The target is a Suppressor of fused-like domain-containing protein from Actinoplanes, possibly a single domain of it.

Target sequence: MMWDAVTEALGRLYPQSQPWHVSFPPGGADLRAGSVYPADGHWHYVSYGLGSRWGVELTFRLRRGSEVQPPQWPFVLLNRVAGYANGLPERLEEGQWMDVRGPITGFPHTDGADTGLTVLILAVDPQLGERFLQLVGVTAAEANGDADIDDDPLLVTDPSRV

Starting minibinder sequence: MTEEQRELLIEFLREGRSPFGISSLSDDDIERLYDVFKARVDALPEPDEELFDSFLRVDDDGLVIIPPGNPASEALEEAVAEVKREAA

This is the structural model for those sequences.
Amino acid sequence: MMWDAVTEALGRLYPQSQPWHVSFPPGGADLRAGSVYPADGHWHYVSYGLGSRWGVELTFRLRRGSEVQPPQWPFVLLNRVAGYANGLPERLEEGQWMDVRGPITGFPHTDGADTGLTVLILAVDPQLGERFLQLVGVTAAEANGDADIDDDPLLVTDPSRV
Amino acid sequence: MTEEQRELLIEFLREGRSPFGISSLSDDDIERLYDVFKARVDALPEPDEELFDSFLRVDDDGLVIIPPGNPASEALEEAVAEVKREAA
């Protein structure tokens, strides 16, 4: 079952961590569940519900500040991307990008802050492999090649950097 | 734990919606899981509504959230492990 494989992959990566588990409301959401794991310096989010159709799930890594609980807005973001993906004739692939047409955080309609990150790039999750497509928040200038994207081996998104 | 909270938890655990790695469990195994969980929670010192309110939350978007670190959350994780071993 694809769901158990997702949980096993995150459990191998974070064997000493307990995640937050969430369930999305039936009938109104494109994802069924999600989890977020505390990692070193960031929060690592994963989706459940795309794997049976697409063979992939989504991830997102958010820079962690002083907060002890993970923000909830990345689950909203994951669900929006899942809804977009479910409307496509072909699956999402690494190297694609999406203009969110506003802050990736969903400001002001979520608990996320305003940010100049308005574009998502899809990359293979550097620790989970090709069955996991990580969303990476960037600016429009970075997406167009008008500014350099910082080297970060884990591709952590930091909405406060812009 | 209120009846509403119990129903939300059971819904969370059923229908392959659970990230606990229990997708292969039958409905009978899910009922067993709840029974094991309830027995472990009933064994906690002074379980109260504040414990359960922090264990199983619903946010403004309707997400049902089970955070780690709460004694009820730990009891649930232990119950999952026990039932999965029995089912294997």

All structures and binding effects here are model predictions, and experiments might show something different.

The first round makes the mutation E77R in the binder's fourth helix, where the glutamate only grazes target H21. The variant ranks worse than the starting design, which remains the incumbent, the best design so far. The new complex cannot be modelled reliably, so no contacts are available to explain the cost of reversing this charge.

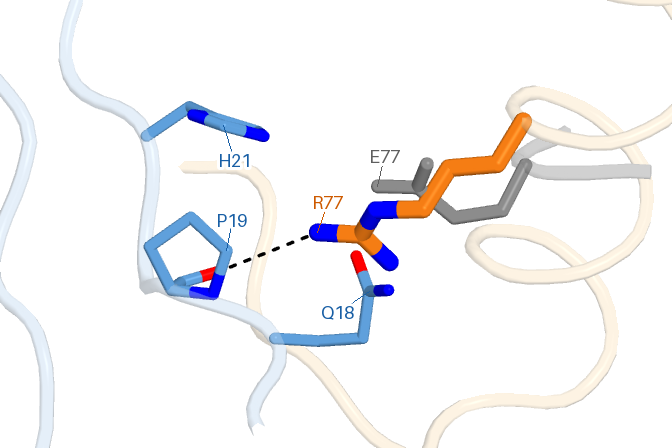
Binder mutation E77R is shown with the old side chain in gray, the new one in orange, and target Q18, P19 and H21 in blue. Each close-up shows one of several predicted models, with close polar atoms joined by dashes; the text counts only contacts that most of the models share.

Round 2 tries G62L in the binder's second strand, where the glycine has faint contact with target S23 and P25. The mutation is expected to hurt and is dropped. The binder's placement becomes uncertain. Glycine takes little room and allows unusual backbone angles, and leucine may forfeit either advantage.

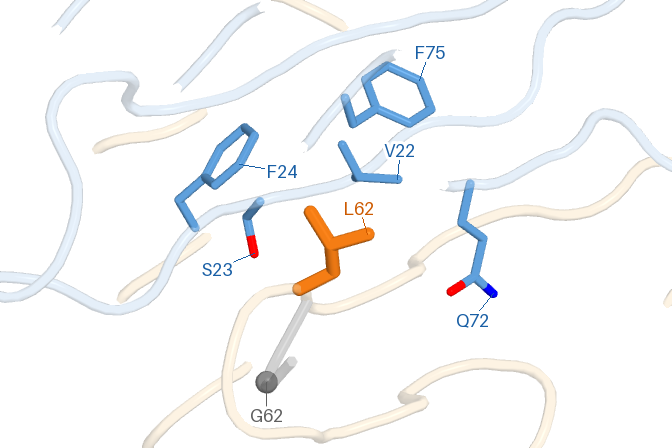
Binder mutation G62L is shown with target V22, S23, F24, Q72 and F75.

In round 3, S23H replaces a binder loop serine that hydrogen bonds to target D4 through both backbone and side chain. The predicted effect is negative, and the serine stays. No dependable model of the complex emerges, but a small hydroxyl plausibly fits beside the aspartate in a way that a bulky ring cannot.

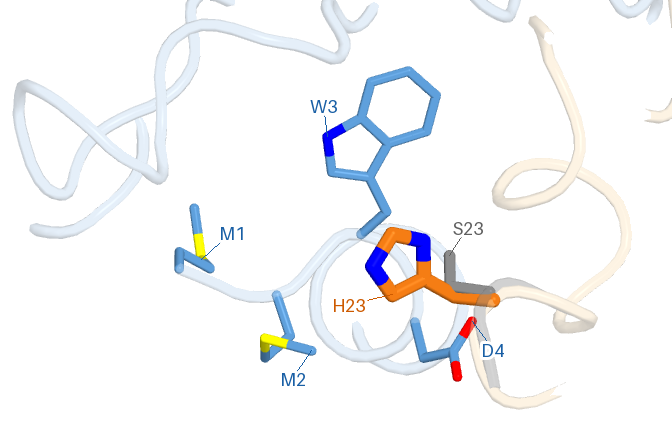
Binder mutation S23H is shown with target M1, M2, W3 and D4.

Round 4 returns with G62Y to the binder glycine that skims target S23 and P25. This variant ranks worse than the incumbent, and its position on the target is again unresolved. Since aliphatic and aromatic replacements both fall short, the site probably needs glycine's small size or backbone freedom.

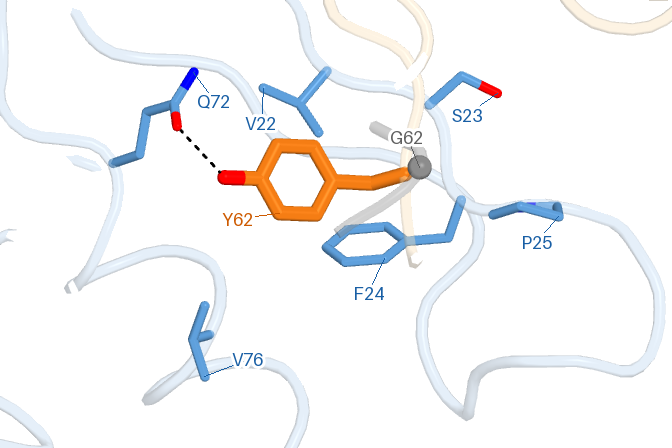
Binder mutation G62Y is shown with target V22, S23, F24, P25, Q72 and V76.

Round 5 makes D59E in the binder's first strand, where the aspartate scarcely reaches target Q72. The variant is predicted to bind more tightly and becomes the incumbent. E59 lies against target Q72 and hydrogen bonds to it. Elsewhere, binder R57 gains a hydrogen bond to target Q69, and binder I65 also meets target Q72. The extra methylene likely brings the same charged group within reach of the glutamine's amide.

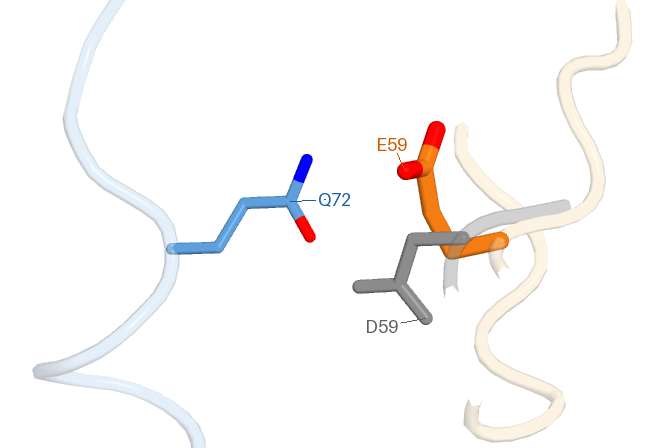
Binder mutation D59E is shown with target Q72.

In round 6, R17I changes an arginine in the binder's first helix that rests against target W3. The mutation is computed to be strongly unfavorable and is discarded. Isoleucine still touches target W3 and adds R32 and A33, but binder S23 loses its hydrogen bonds to target D4. The added packing seems a poor exchange for that polar anchor.

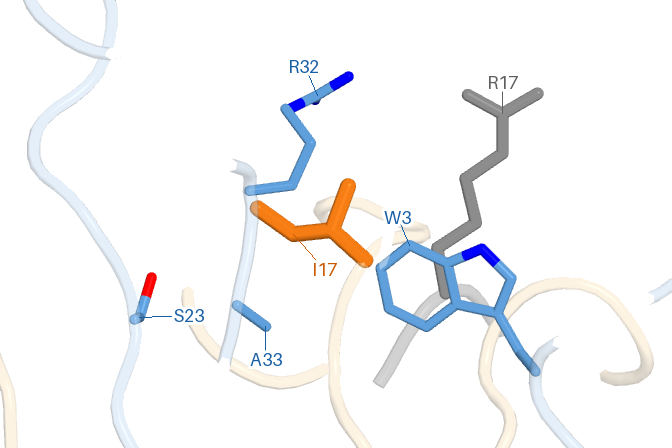
Binder mutation R17I is shown with target W3, S23, R32 and A33.

Round 7 tests D61N, at a binder loop aspartate in marginal contact with target P25. The variant ranks better, so the incumbent now carries D59E and D61N. The asparagine forms a hydrogen bond to target Q72. A neutral amide can both donate and accept such bonds, which may suit a glutamine partner, and removing a charge may also ease repulsion from binder E59.

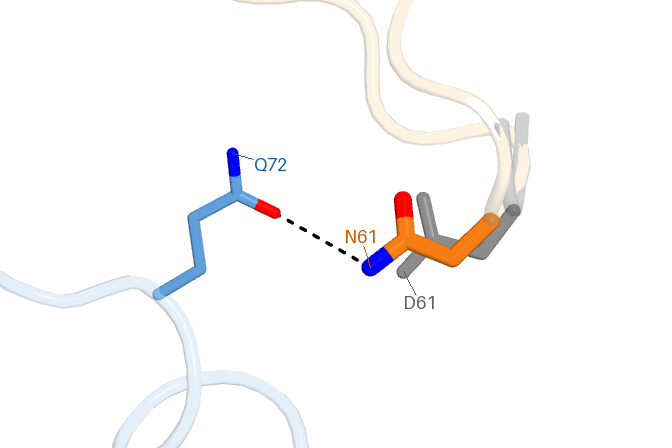
Binder mutation D61N is shown with target Q72.

Round 8 applies E77R to this incumbent, in which the glutamate brushes target Q18 and H21. The predicted effect is strongly negative, and the glutamate is retained. The arginine settles against target Q18, a modest change in contacts that does not explain so large a penalty.

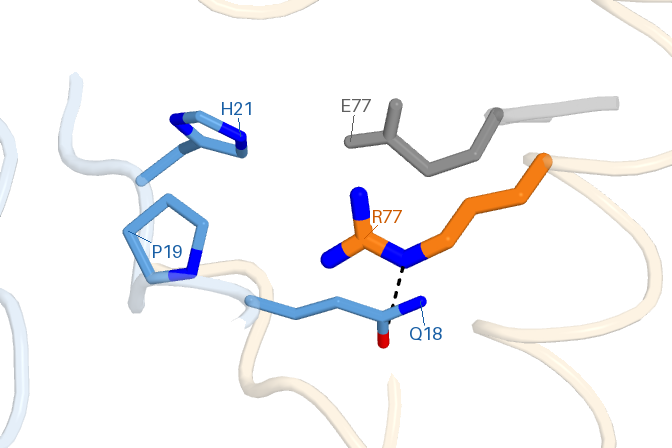
Binder mutation E77R is shown with target Q18, P19 and H21.

In round 9, P67N replaces a binder loop proline that leans on target W20. The variant is predicted to bind more weakly and is set aside. Asparagine keeps the contact with the tryptophan and adds a hydrogen bond to it. Binder E77 also gains a bond to target Q18, while binder R57 loses its bond to target Q69. That loss, or the loss of proline's rigidity, may outweigh the gains: new hydrogen bonds do not guarantee a better design.

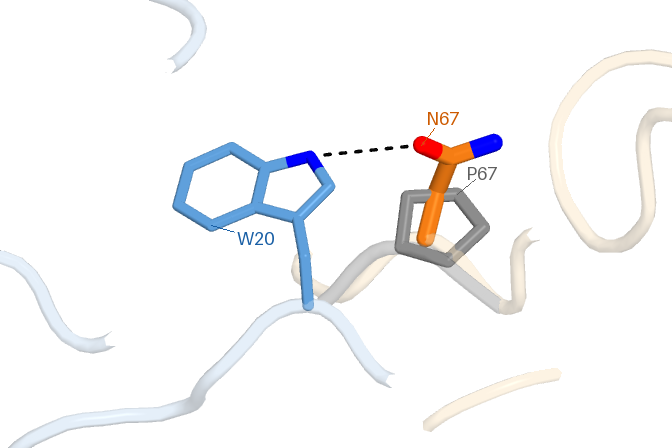
Binder mutation P67N is shown with target W20.

Round 10 makes I66L in the binder's second strand, where the isoleucine's backbone hydrogen bonds to the backbone of target H21. The mutation is computed to be unfavorable, and the incumbent stands. Leucine preserves the bond, so the contacts offer no explanation. One possibility is that beta-branched isoleucine better supports the extended shape needed for strand pairing.

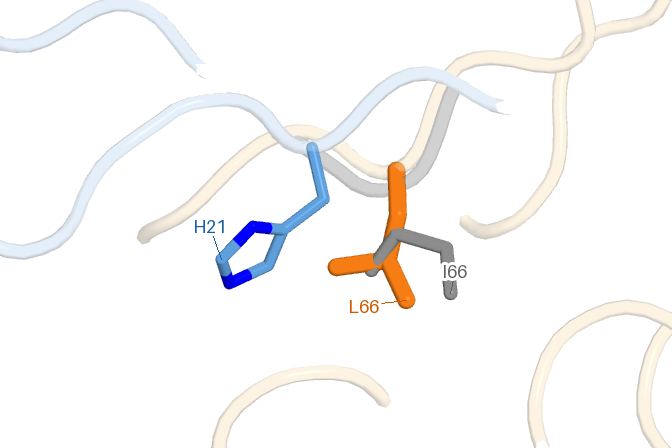
Binder mutation I66L is shown with target H21.

Round 11 introduces P19V in the binder's first helix. The proline has a backbone hydrogen bond to target T7 and nestles among target H21, A33 and Y48. The mutation is expected to help, and it joins D59E and D61N in the incumbent. Valine keeps these contacts except the one with A33. Its binder neighbor S18 gains a backbone hydrogen bond to target T7 and contact with target Y48, while binder R17 leaves target W3 and binder I22 loses its backbone bond to target D4. Valine probably preserves the nonpolar fit while letting the helix settle free of proline's ring.

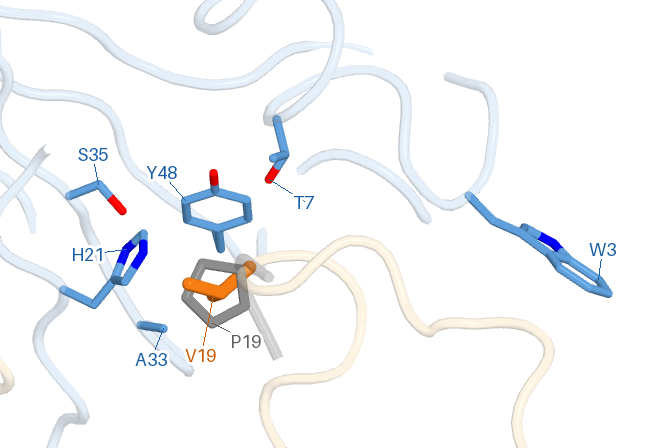
Binder mutation P19V is shown with target W3, T7, H21, A33, S35 and Y48.

Round 12 tries E77R in the new background, where the glutamate has only a glancing contact with target Q18. The variant ranks about the same, and the incumbent is kept. Arginine again lies against target Q18, with no evident benefit. Its cost appears to depend on the rest of the design, although it improves none of the backgrounds tested.

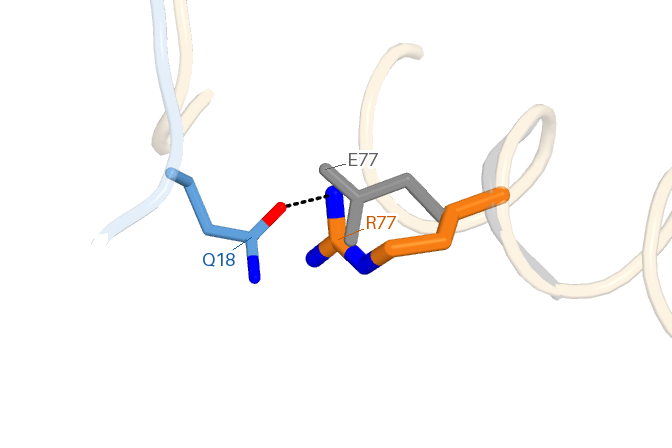
Binder mutation E77R is shown with target Q18.

In round 13, S18Q lengthens the binder serine that touches target Y48 and has a backbone hydrogen bond to target T7. The predicted effect is roughly neutral, so the serine remains. Glutamine holds both contacts and adds a hydrogen bond to the backbone of target W3. That bond may only repay the cost of ordering a longer side chain and taking it out of water.

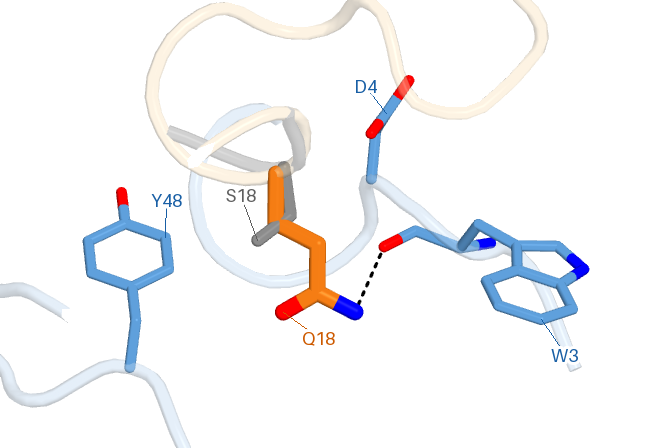
Binder mutation S18Q is shown with target W3, D4 and Y48.

Round 14 makes P68T, at a binder loop proline that sits against target Q18, P19 and W20. The variant ranks far worse and is dropped. Threonine touches the same residues, but distant contacts shift. Binder S18 trades target Y48 for contact and a hydrogen bond with target D4. Binder V19 meets target W3 but loses its backbone bond to target T7, and binder S23 loses its backbone bond to target D4. The rigid proline may therefore help seat the whole binder.

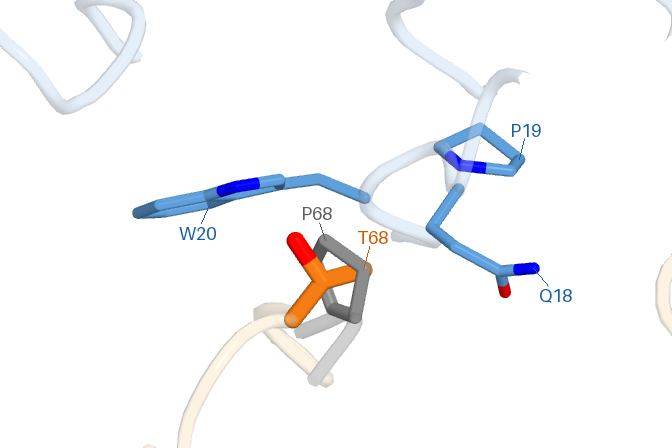
Binder mutation P68T is shown with target Q18, P19 and W20.

In round 15, F12Y adds a hydroxyl to a ring in the binder's first helix that covers target H21, V22 and S23. The variant is predicted to bind much more weakly, and phenylalanine stays. The modelled complex is too uncertain to interpret, though the hydroxyl might crowd the target strand or be buried without a partner.

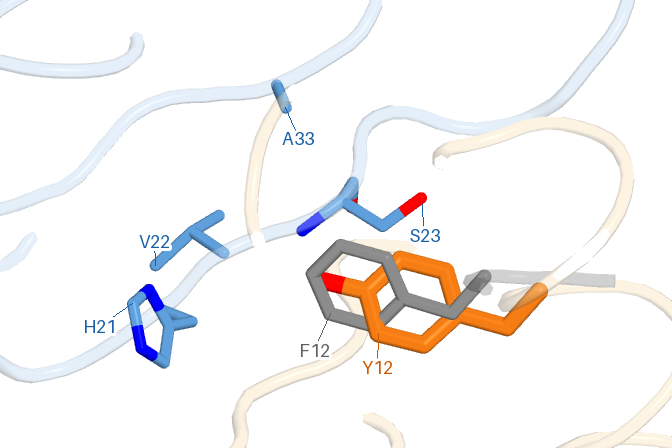
Binder mutation F12Y is shown with target H21, V22, S23 and A33.

Round 16 tests F12L, putting a smaller aliphatic group in place of the same ring over target H21, V22 and S23. The mutation is expected to hurt and is not kept. Leucine retains only a slight touch on target S23. Binder S18, V19 and S23 rearrange as they do with P68T, losing the same backbone bonds to target T7 and D4. Taken with the tyrosine result, this suggests a site closely matched to phenylalanine's size and nonpolar character.

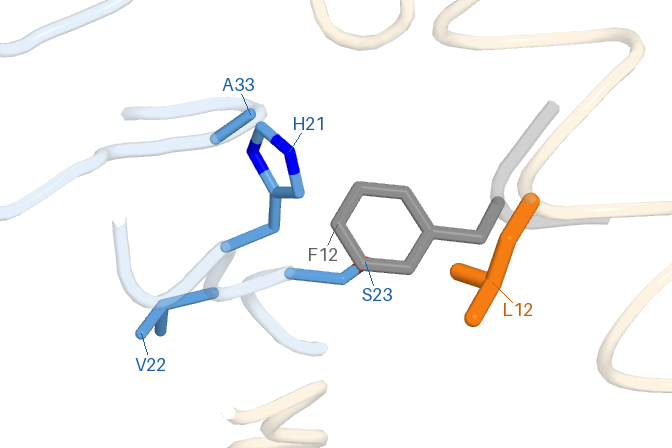
Binder mutation F12L is shown with target H21, V22, S23 and A33.

Round 17 makes I22M in a binder loop, where the isoleucine now hardly contacts target D4. The variant ranks worse than the incumbent. Methionine restores this position's backbone hydrogen bond to target D4, so the contacts do not account for the result. A flexible, unbranched side chain may support the loop less well.

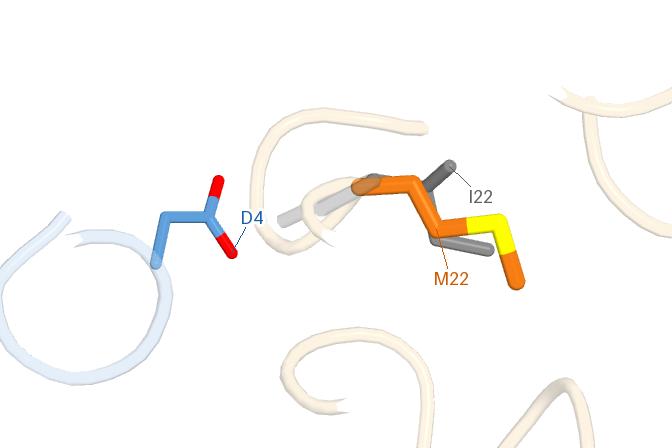
Binder mutation I22M is shown with target D4.

The best design overall is the incumbent from round 11, carrying P19V, D59E and D61N. It ranks far better than the starting design, and its interface is predicted with confidence.

Final sequence: MTEEQRELLIEFLREGRSVFGISSLSDDDIERLYDVFKARVDALPEPDEELFDSFLRVEDNGLVIIPPGNPASEALEEAVAEVKREAA

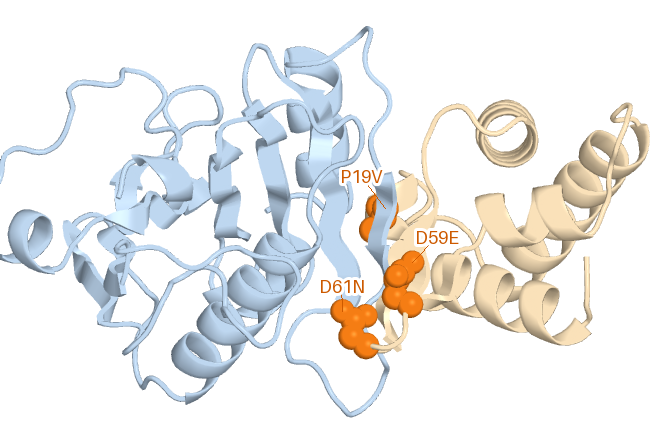
The whole final complex is shown with the target in pale blue, the binder in pale orange, and the side chains changed by P19V, D59E and D61N as orange spheres.

The predictions favor a binder that pairs a strand with the target's own, through backbone hydrogen bonds from binder V64 and I66 to target S23 and H21, and surrounds that pairing with nonpolar side chains. Binder F12 covers target H21 through S23, binder F20 meets target H21, and binder L63 and I65 lie against target V22. Beside target H21 and Y48, valine is preferred to proline at binder position 19. By target W20, however, prolines are preferred at binder positions 67 and 68.

Around this core, the predictions favor polar groups of suitable reach. Target Q72 is best served by a glutamate at binder position 59 and a neutral amide at 61, and target D4 by the small serine at binder position 23. Binder S18 and V19 make backbone hydrogen bonds to target T7, binder R57 bonds to target Q69, and binder E15 forms a salt bridge with target R32.

On the binder, the predictions argue against bulk at G62 or S23, a larger or smaller side chain at F12, polar replacements for P67 and P68, and isoleucine at R17. Even conservative swaps at I22 and I66 are disfavored, and arginine at position 77 is at best neutral. An added contact is not enough to recommend a mutation, whose predicted worth depends on how the rest of the interface responds.